Engineer: The target is the complement regulator-acquiring protein of Borreliella garinii.

Target sequence: MQFHLDNHLESINTKLDTLSQKESEELLTAVETDMQLKQRFTKTLKATIEDYNNDVGNIKTDEEKLANHMDENYKDSSAL

Starting minibinder: SEEARRLLLRILRLGLEFNALVDEFYRLAVKVLFLQDRRRREGPDDEELAARIEEGMAELDRIAEEIDSVWDEIEEAKRAYRRALR

Backbone model:
């Protein structure tokens, strides 16, 4: 494991020495494009999970409000 | 230059870390979505299932914060690389 990692790092470092400035900028653009896509993907997944959780919470809160409202209306009718 | 090369290597290493965090995020997100789907089918009153979902969502937040941190490091390294090139 460690020997494979060291060989990969040395190979990458050697390749970087051979890159022109244009090739280096293309590599950076590719990295940035990949990161932007992946960040958008994770944000979409997180939002989907949060929306599901919020929908369940909203339904429960609405049910509590309705129940309380019905109780208040019943009490008011009794007072009348 | 040697400084620009070191910065490019740093950006690549940070990119690998970014990718690993995104993979971790995806795997956990799929698990949480599965648990949420199960909760919808079996009803919202399973307290153990709700606790597992909440735990998973908290971990997703933590991983998302790490992703944002690595993103910021990469952006800083990119600016430094551009300066080293002039």
């Amino acid at each position: 494991m460690q020997f494979h990692l060291d060989n990969h790092l040395e190979s990458i470092n050697t390749k970087l020495d051979t890159l022109s400035q244009k090739e280096s900028e293309e590599l950076l653009t590719a990295v940035e494009t990949d990161m932007q896509l992946k960040q958008r993907f994770t944000k979409t997944l997180k939002a989907t999970i949060e929306d599901y959780n919020n929908d369940v919470g909203n339904i429960k809160t609405d049910e509590e409000k309705l129940a309380n409202h019905m109780d208040e209306n019943y009490k008011d009718s009794s007072a009348l | 230059s040697e400084e620009a090369r070191r910065l490019l290597l740093r950006i690549l290493r940070l990119g690998l870390e970014f990718n690993a965090l995104v993979d971790e995020f995806y795997r956990l997100a799929v698990k949480v979505l599965f648990l949420q789907d199960r909760r919808r089918r079996e009803g919202p009153d399973d307290e153990e299932l709700a606790a597992r979902i909440e735990e998973g969502m908290a971990e997703l937040d933590r991983i998302a914060e790490e992703i944002d941190s690595v993103w910021d490091e990469i952006e800083e390294a990119k600016r430094a690389y551009r300066r080293a090139l002039r």

Analyst: All structures and binding outcomes here are computed predictions, not laboratory measurements.

Engineer: In what direction, if any, would the binder substitutions Q36N+D37S move binding?

Analyst: Downward, by prediction. Binder Gln36 starts out hydrogen-bonded to the backbone of target Ile49 and resting against target Tyr52, which binder Asp37 only grazes. Both side chains get shorter, but the variant has no reliable modelled placement, so the cause is unclear. The starting sequence remains the working design.

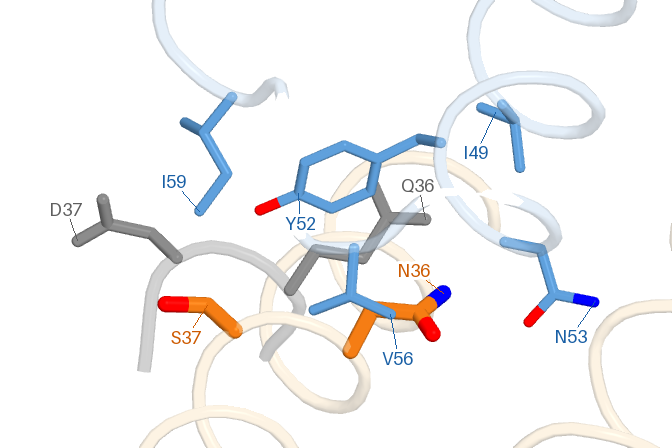
Q36N+D37S near target Ile49, Tyr52 and Asn53, with old side chains gray, new ones orange and target residues blue. Throughout, dashed lines are the polar contacts of just the one model drawn; the description keeps to bonds found in a majority of the models.

Engineer: Does N19Y+Y81V leave the target bound more firmly than the working design does?

Analyst: No, less firmly in the prediction. Binder Asn19 hydrogen-bonds to target Lys38, and binder Tyr81 lies against target Leu28. The new contacts are uncertain. Tyrosine may be too bulky beside the lysine, or valine too short to reach the leucine.

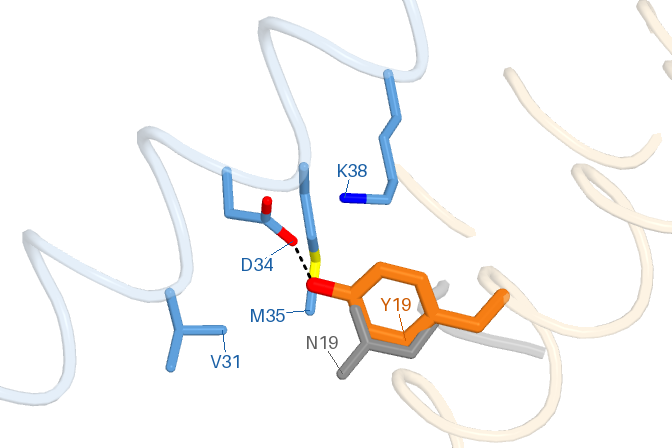
N19Y beside target Asp34, Met35 and Lys38.

Engineer: Is F25L+R82Q better, worse, or the same for binding?

Analyst: Worse, as modelled. Phe25, on the binder's first helix, spans target Thr42, Leu45 and Lys46, while Arg82, on its second, just brushes target Glu25 and Leu28. No dependable complex emerges, though leucine plausibly covers less of that patch than the aromatic ring does.

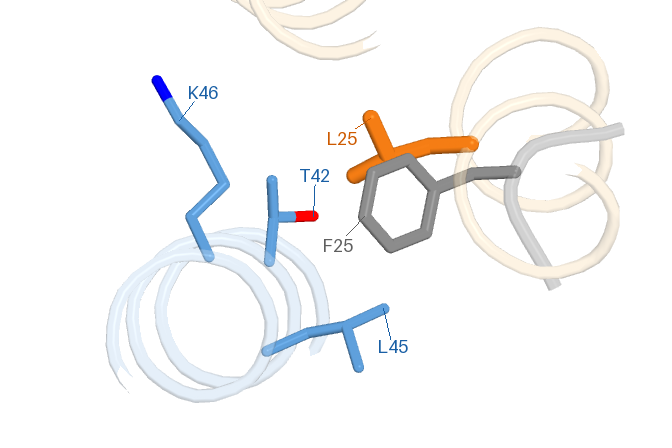
F25L against target Thr42, Leu45 and Lys46.

Engineer: Assuming R5Y+Y81M were built, would it beat the working design?

Analyst: Probably not; it is predicted to fall short. Binder Arg5 forms a salt bridge with target Asp17 and a hydrogen bond with target Asn13. Tyrosine cannot supply that charge, and binder Met81 has no ring to lay on target Leu28. Either could matter, but the variant's position is unresolved.

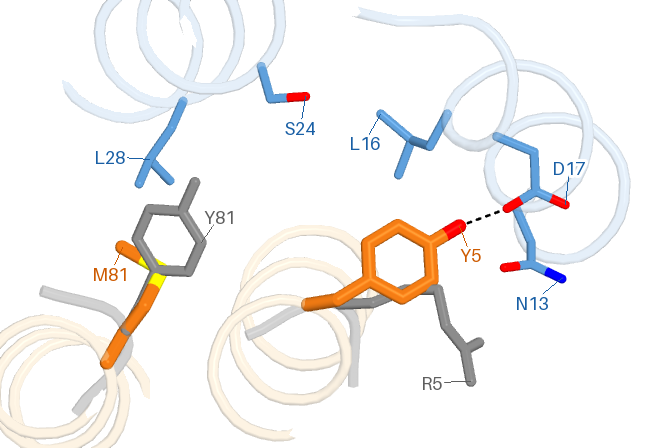
R5Y+Y81M with target Asn13, Asp17 and Leu28.

Engineer: Does L12M+K78Y outperform the working design?

Analyst: No, it is expected to underperform. Binder Leu12 nestles against target Leu16 and Leu27, and binder Lys78 pairs with target Glu32. The substitutions put a more flexible chain in the hydrophobic patch and remove a complementary charge. Without a trustworthy structure, both are only possible explanations.

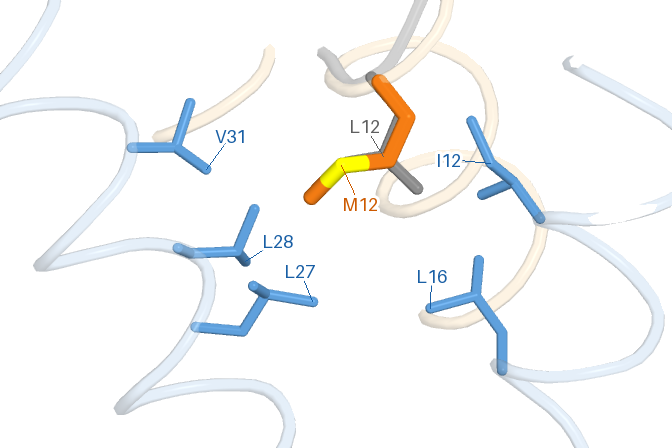
L12M among target Ile12, Leu16 and Leu27.

Engineer: Up, down, or flat: binding after Y26F+R39M?

Analyst: Flat, as computed. Binder Tyr26 contacts target Phe41, and phenylalanine keeps that contact while adding target Leu45, which suggests the hydroxyl is dispensable on this nonpolar surface. Binder Arg39 only skims target Asn53 and Val56, and methionine finds no lasting partner. Neither substitution is kept.

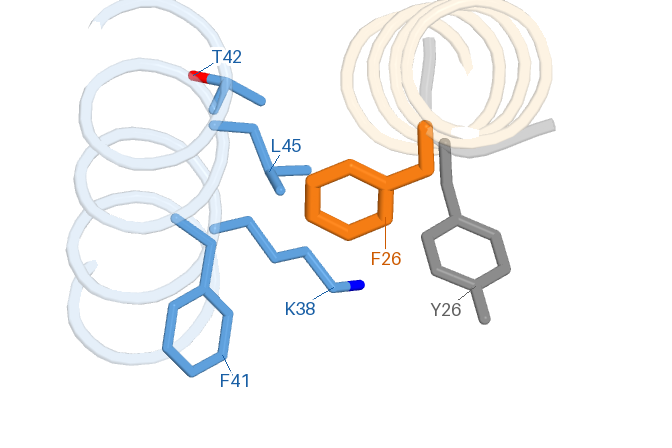
Y26F beside target Phe41 and Leu45.

Engineer: Which way, if any, would I11Y+V32S move binding?

Analyst: Neither way; predicted binding stays put. Binder Ile11 touches target Leu28. Tyrosine extends that to target Val31 and Met35 and hydrogen-bonds to the target backbone at Leu28 and Glu32. Binder Ser32, like the valine, hardly meets target Ile49, and binder Gln36 loses its backbone hydrogen bond. The added contacts bring no net gain, so the working design stands.

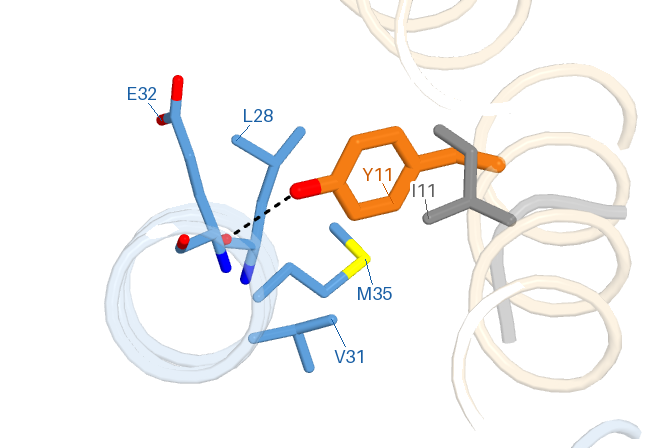
I11Y with target Leu28, Val31, Glu32 and Met35.

Engineer: I'm curious whether Y26F+Q36E holds the target more firmly.

Analyst: No, about as firmly, by prediction. Binder Phe26 again reaches target Phe41 and Leu45. Binder Glu36 lies against target Tyr52 and Asn53 but lacks glutamine's amide donor, and the hydrogen bond to target Ile49 disappears. That bond may therefore contribute little. The pair is not carried forward.

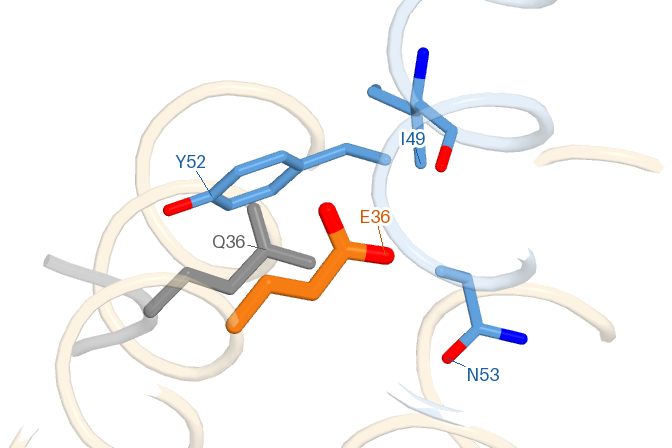
Q36E near target Ile49, Tyr52 and Asn53.

Engineer: Is M57R+A64M better, worse, or the same as the working design?

Analyst: Better, as predicted binding goes. On the binder's second helix, Met57 lies against target Ile49, Glu50 and Asn53. Arginine keeps a long chain there while adding a salt bridge to Glu50 and a hydrogen bond to Asn53. Binder Ala64 scarcely reaches target Lys46, whereas methionine settles against it and target Thr42. Charge pairing and fuller packing may both help, and both substitutions enter the working design.

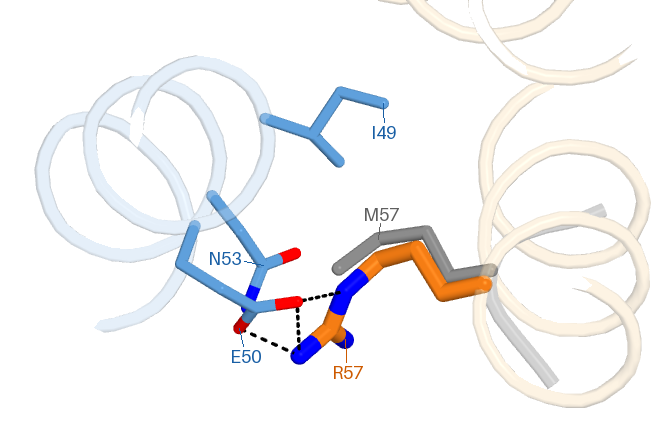
M57R beside target Ile49, Glu50 and Asn53.

Engineer: If L8W+Y81R were built, would it beat that new working design?

Analyst: Probably not; its computed binding falls short. Tryptophan at binder position 8 keeps leucine's contacts with target Leu16 and Ser24, adds Leu19 and Leu28, and hydrogen-bonds to the Ser24 backbone. Binder Arg81 trades tyrosine's contact with target Leu28 for a salt bridge to target Glu25, while binder Arg82 loses its own bridge to that glutamate. Binder Arg5 and Leu85 also lose packing, so the losses may outweigh the gains.

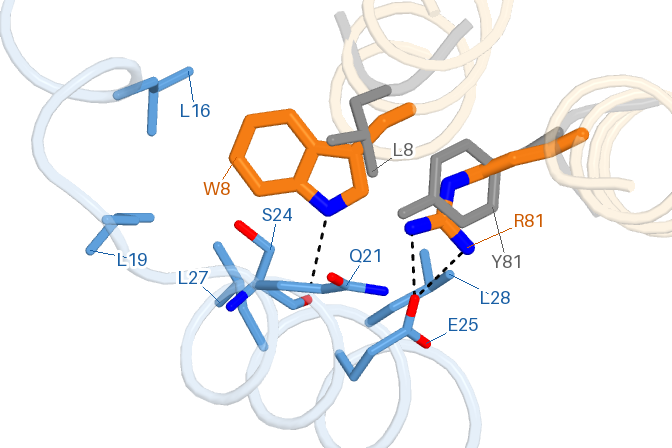
L8W+Y81R with target Leu16, Leu19, Ser24, Glu25 and Leu28.

Engineer: Does R13H+Q36E outperform the working design?

Analyst: No, it underperforms by a wide predicted margin. Binder Arg13 rests on target Leu9, and binder Gln36 engages target Ile49 and Tyr52. The variant cannot be placed with confidence. Q36E was tolerated in an earlier round, which casts suspicion on R13H, but the partner substitution and background differ.

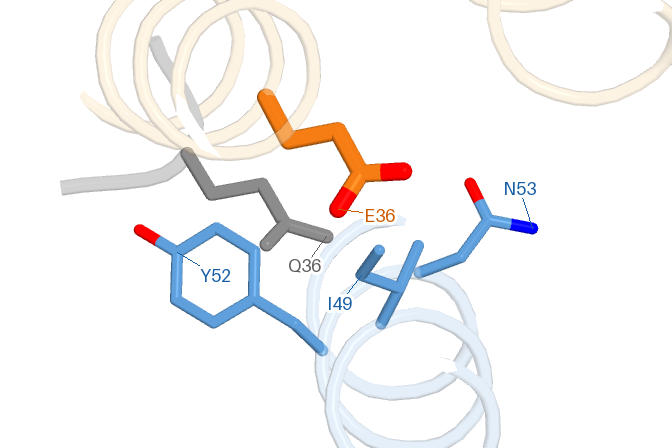
Q36E with target Ile49, Tyr52 and Asn53.

Engineer: Up, down, or flat after Q36L+I74V?

Analyst: Up, in the prediction. Binder Leu36 gives up the hydrogen bond to target Ile49 and sits against target Tyr52 and Asn53, where a nonpolar chain may suit the aromatic ring. Binder Val74 keeps isoleucine's contact with target Met35. Elsewhere, binder Asp37 gains a hydrogen bond to target Tyr52 and binder Pro44 meets target Lys60, though some first-helix packing is lost. Both substitutions are kept, and their effects cannot be separated.

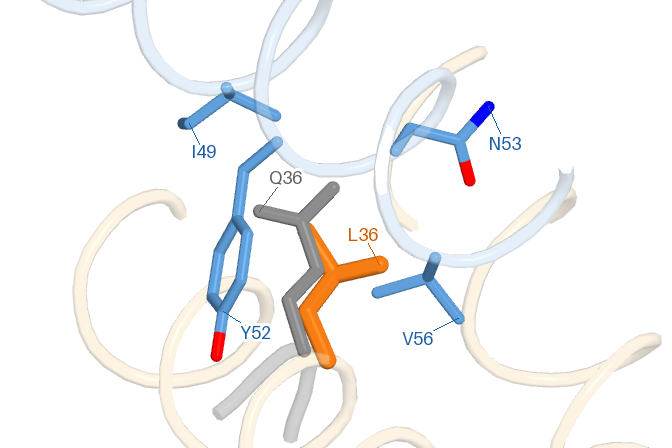
Q36L against target Tyr52 and Asn53.

Engineer: In what direction, if any, would L8H+D61H move binding?

Analyst: Sharply downward, as modelled. Binder Leu8 touches target Ser24, and histidine adds a hydrogen bond to its backbone plus contacts with target Leu16, Leu27 and Leu28. But binder Asp61 has a salt bridge with target Lys46, which the mostly neutral histidine only grazes. Losing that pair is a plausible cause, as is placing a polar ring among leucines.

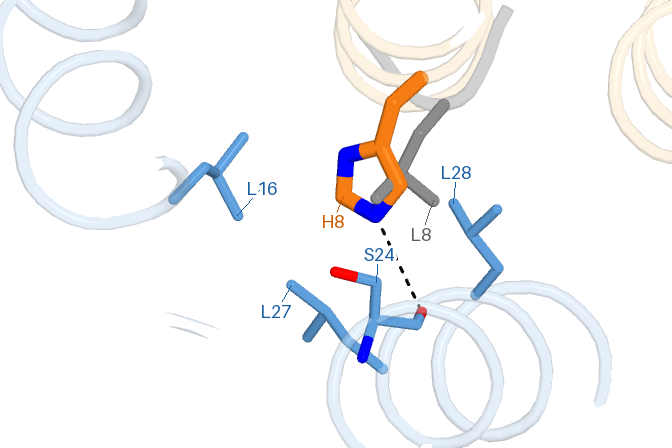
L8H among target Leu16, Ser24, Leu27 and Leu28.

Engineer: Would R39I+R82K leave the target more firmly bound?

Analyst: No, the expected grip is about the same. Isoleucine at binder position 39 touches target Val56 as arginine does, so the charge seems unnecessary there. Binder Lys82 does not maintain arginine's salt bridge to target Glu25, with little apparent cost. The working design is unchanged.

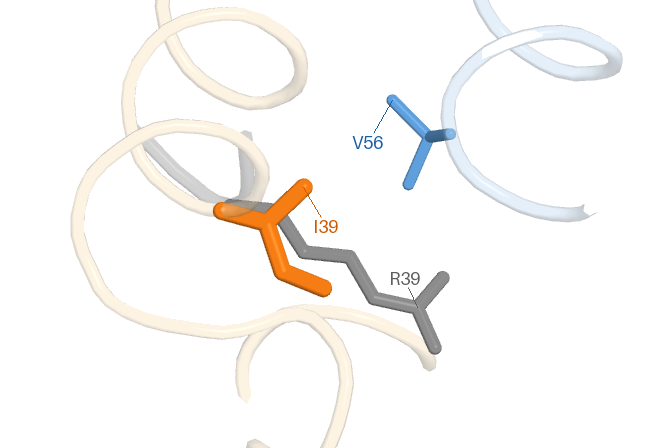
R39I beside target Val56.

Engineer: Is D37Y+L85F better, worse, or the same?

Analyst: The same, by prediction. Binder Tyr37 loses aspartate's hydrogen bond to target Tyr52 and finds no stable replacement. Near the binder's end, Phe85 leans on target Gln21, which leucine hardly reaches. The effects may cancel or both be small, and neither substitution is kept.

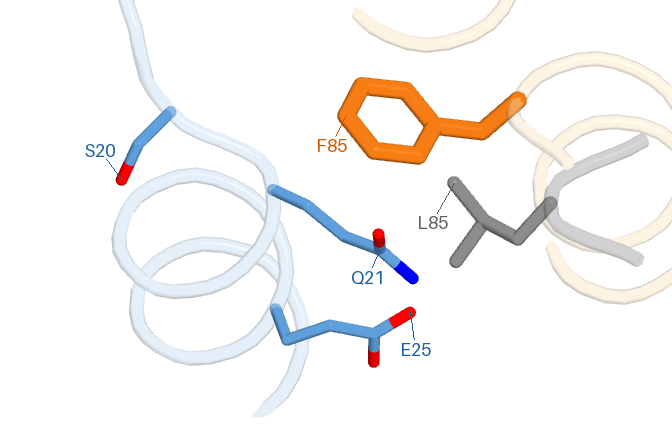
L85F near target Ser20, Gln21 and Glu25.

Engineer: Assuming L9R+N19S were built, would it beat the working design?

Analyst: Most likely, yes, according to the prediction. Binder Leu9 contacts target Asn13 and Leu16. Arginine still lies against Leu16 and adds a salt bridge to target Asp17, apparently suiting a spot where nonpolar surface borders an acid. Binder Ser19 keeps the hydrogen bond to target Lys38 with less bulk, while binder Phe18 gains contact with that lysine. Binder Arg13 leaves target Leu9, so that contact looks dispensable. The pair joins the working design, with the credit undivided.

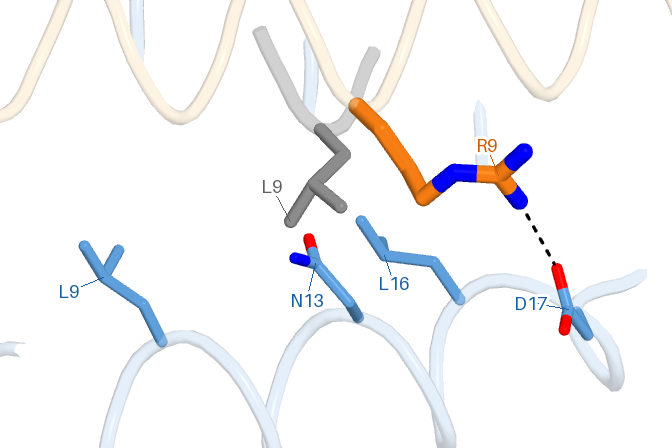
L9R with target Asn13, Leu16 and Asp17.

Engineer: Does R39L+Y81R outperform the working design?

Analyst: No, they are predicted to perform alike. Binder Leu39 preserves the contact with target Val56. Binder Arg81 replaces tyrosine's hydrogen bond to target Glu25 with a salt bridge and, unlike in the L8W round, stays against target Leu28. Each newcomer seems to do its predecessor's job, and neither is carried forward.

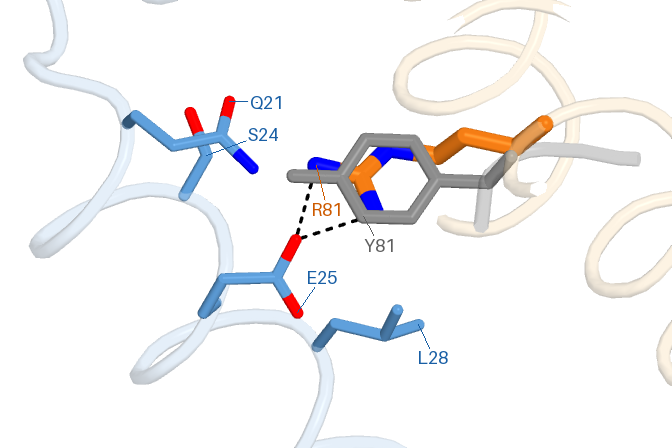
Y81R beside target Glu25 and Leu28.

Engineer: Which design is best overall?

Analyst: The one carrying L9R+N19S+Q36L+M57R+A64M+I74V. It is predicted to bind far better than the start, with a confidently modelled interface.

Final sequence: SEEARRLLRRILRLGLEFSALVDEFYRLAVKVLFLLDRRRREGPDDEELAARIEEGRAELDRIMEEIDSVWDEVEEAKRAYRRALR

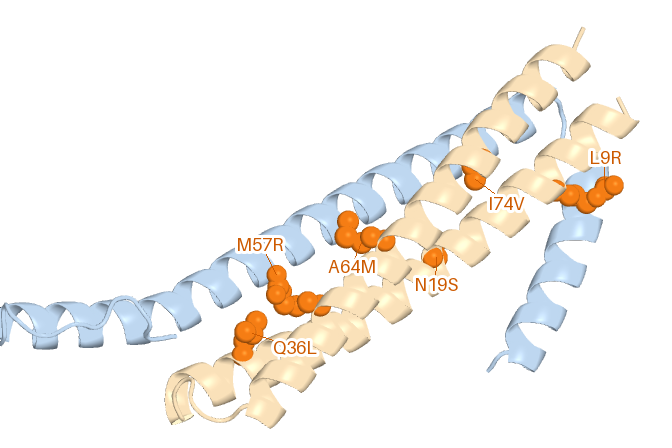
The whole final complex, with the target pale blue, the binder pale orange and side chains that differ from the start as orange spheres.

Engineer: What does this target want from a binder?

Analyst: The predictions favor a long hydrophobic face laid along the target's helices. Binder Leu12 covers target Ile12 and Leu16, binder Phe18, Trp71 and Val74 gather around target Met35, and binder Val22, Phe25 and Tyr26 cover target Phe41, Thr42 and Leu45. Further along, the favored design has nonpolar Leu36 against target Tyr52 and a long Met64 reaching target Lys43 and Lys46.

Beside that face, they favor complementary charges: binder Arg9 with target Asp17, binder Arg57 with target Glu50, binder Lys78 with target Glu32, and binder Asp61 with target Lys46. Binder position 19 suits a small hydrogen-bonding partner for target Lys38, and position 81 a side chain able to reach both target Glu25 and Leu28. Position 39 accepts arginine or several aliphatic residues.

Because the substitutions come in pairs, the cautions are inferences. The predictions argue against removing the binder's charges at 5, 13, 61 or 78, shrinking Phe25, or putting rings at 8 or 19. Extra contacts alone do not reliably improve predicted binding, so favor side chains that match the local chemistry while preserving the central packing and the charge pairs beside it.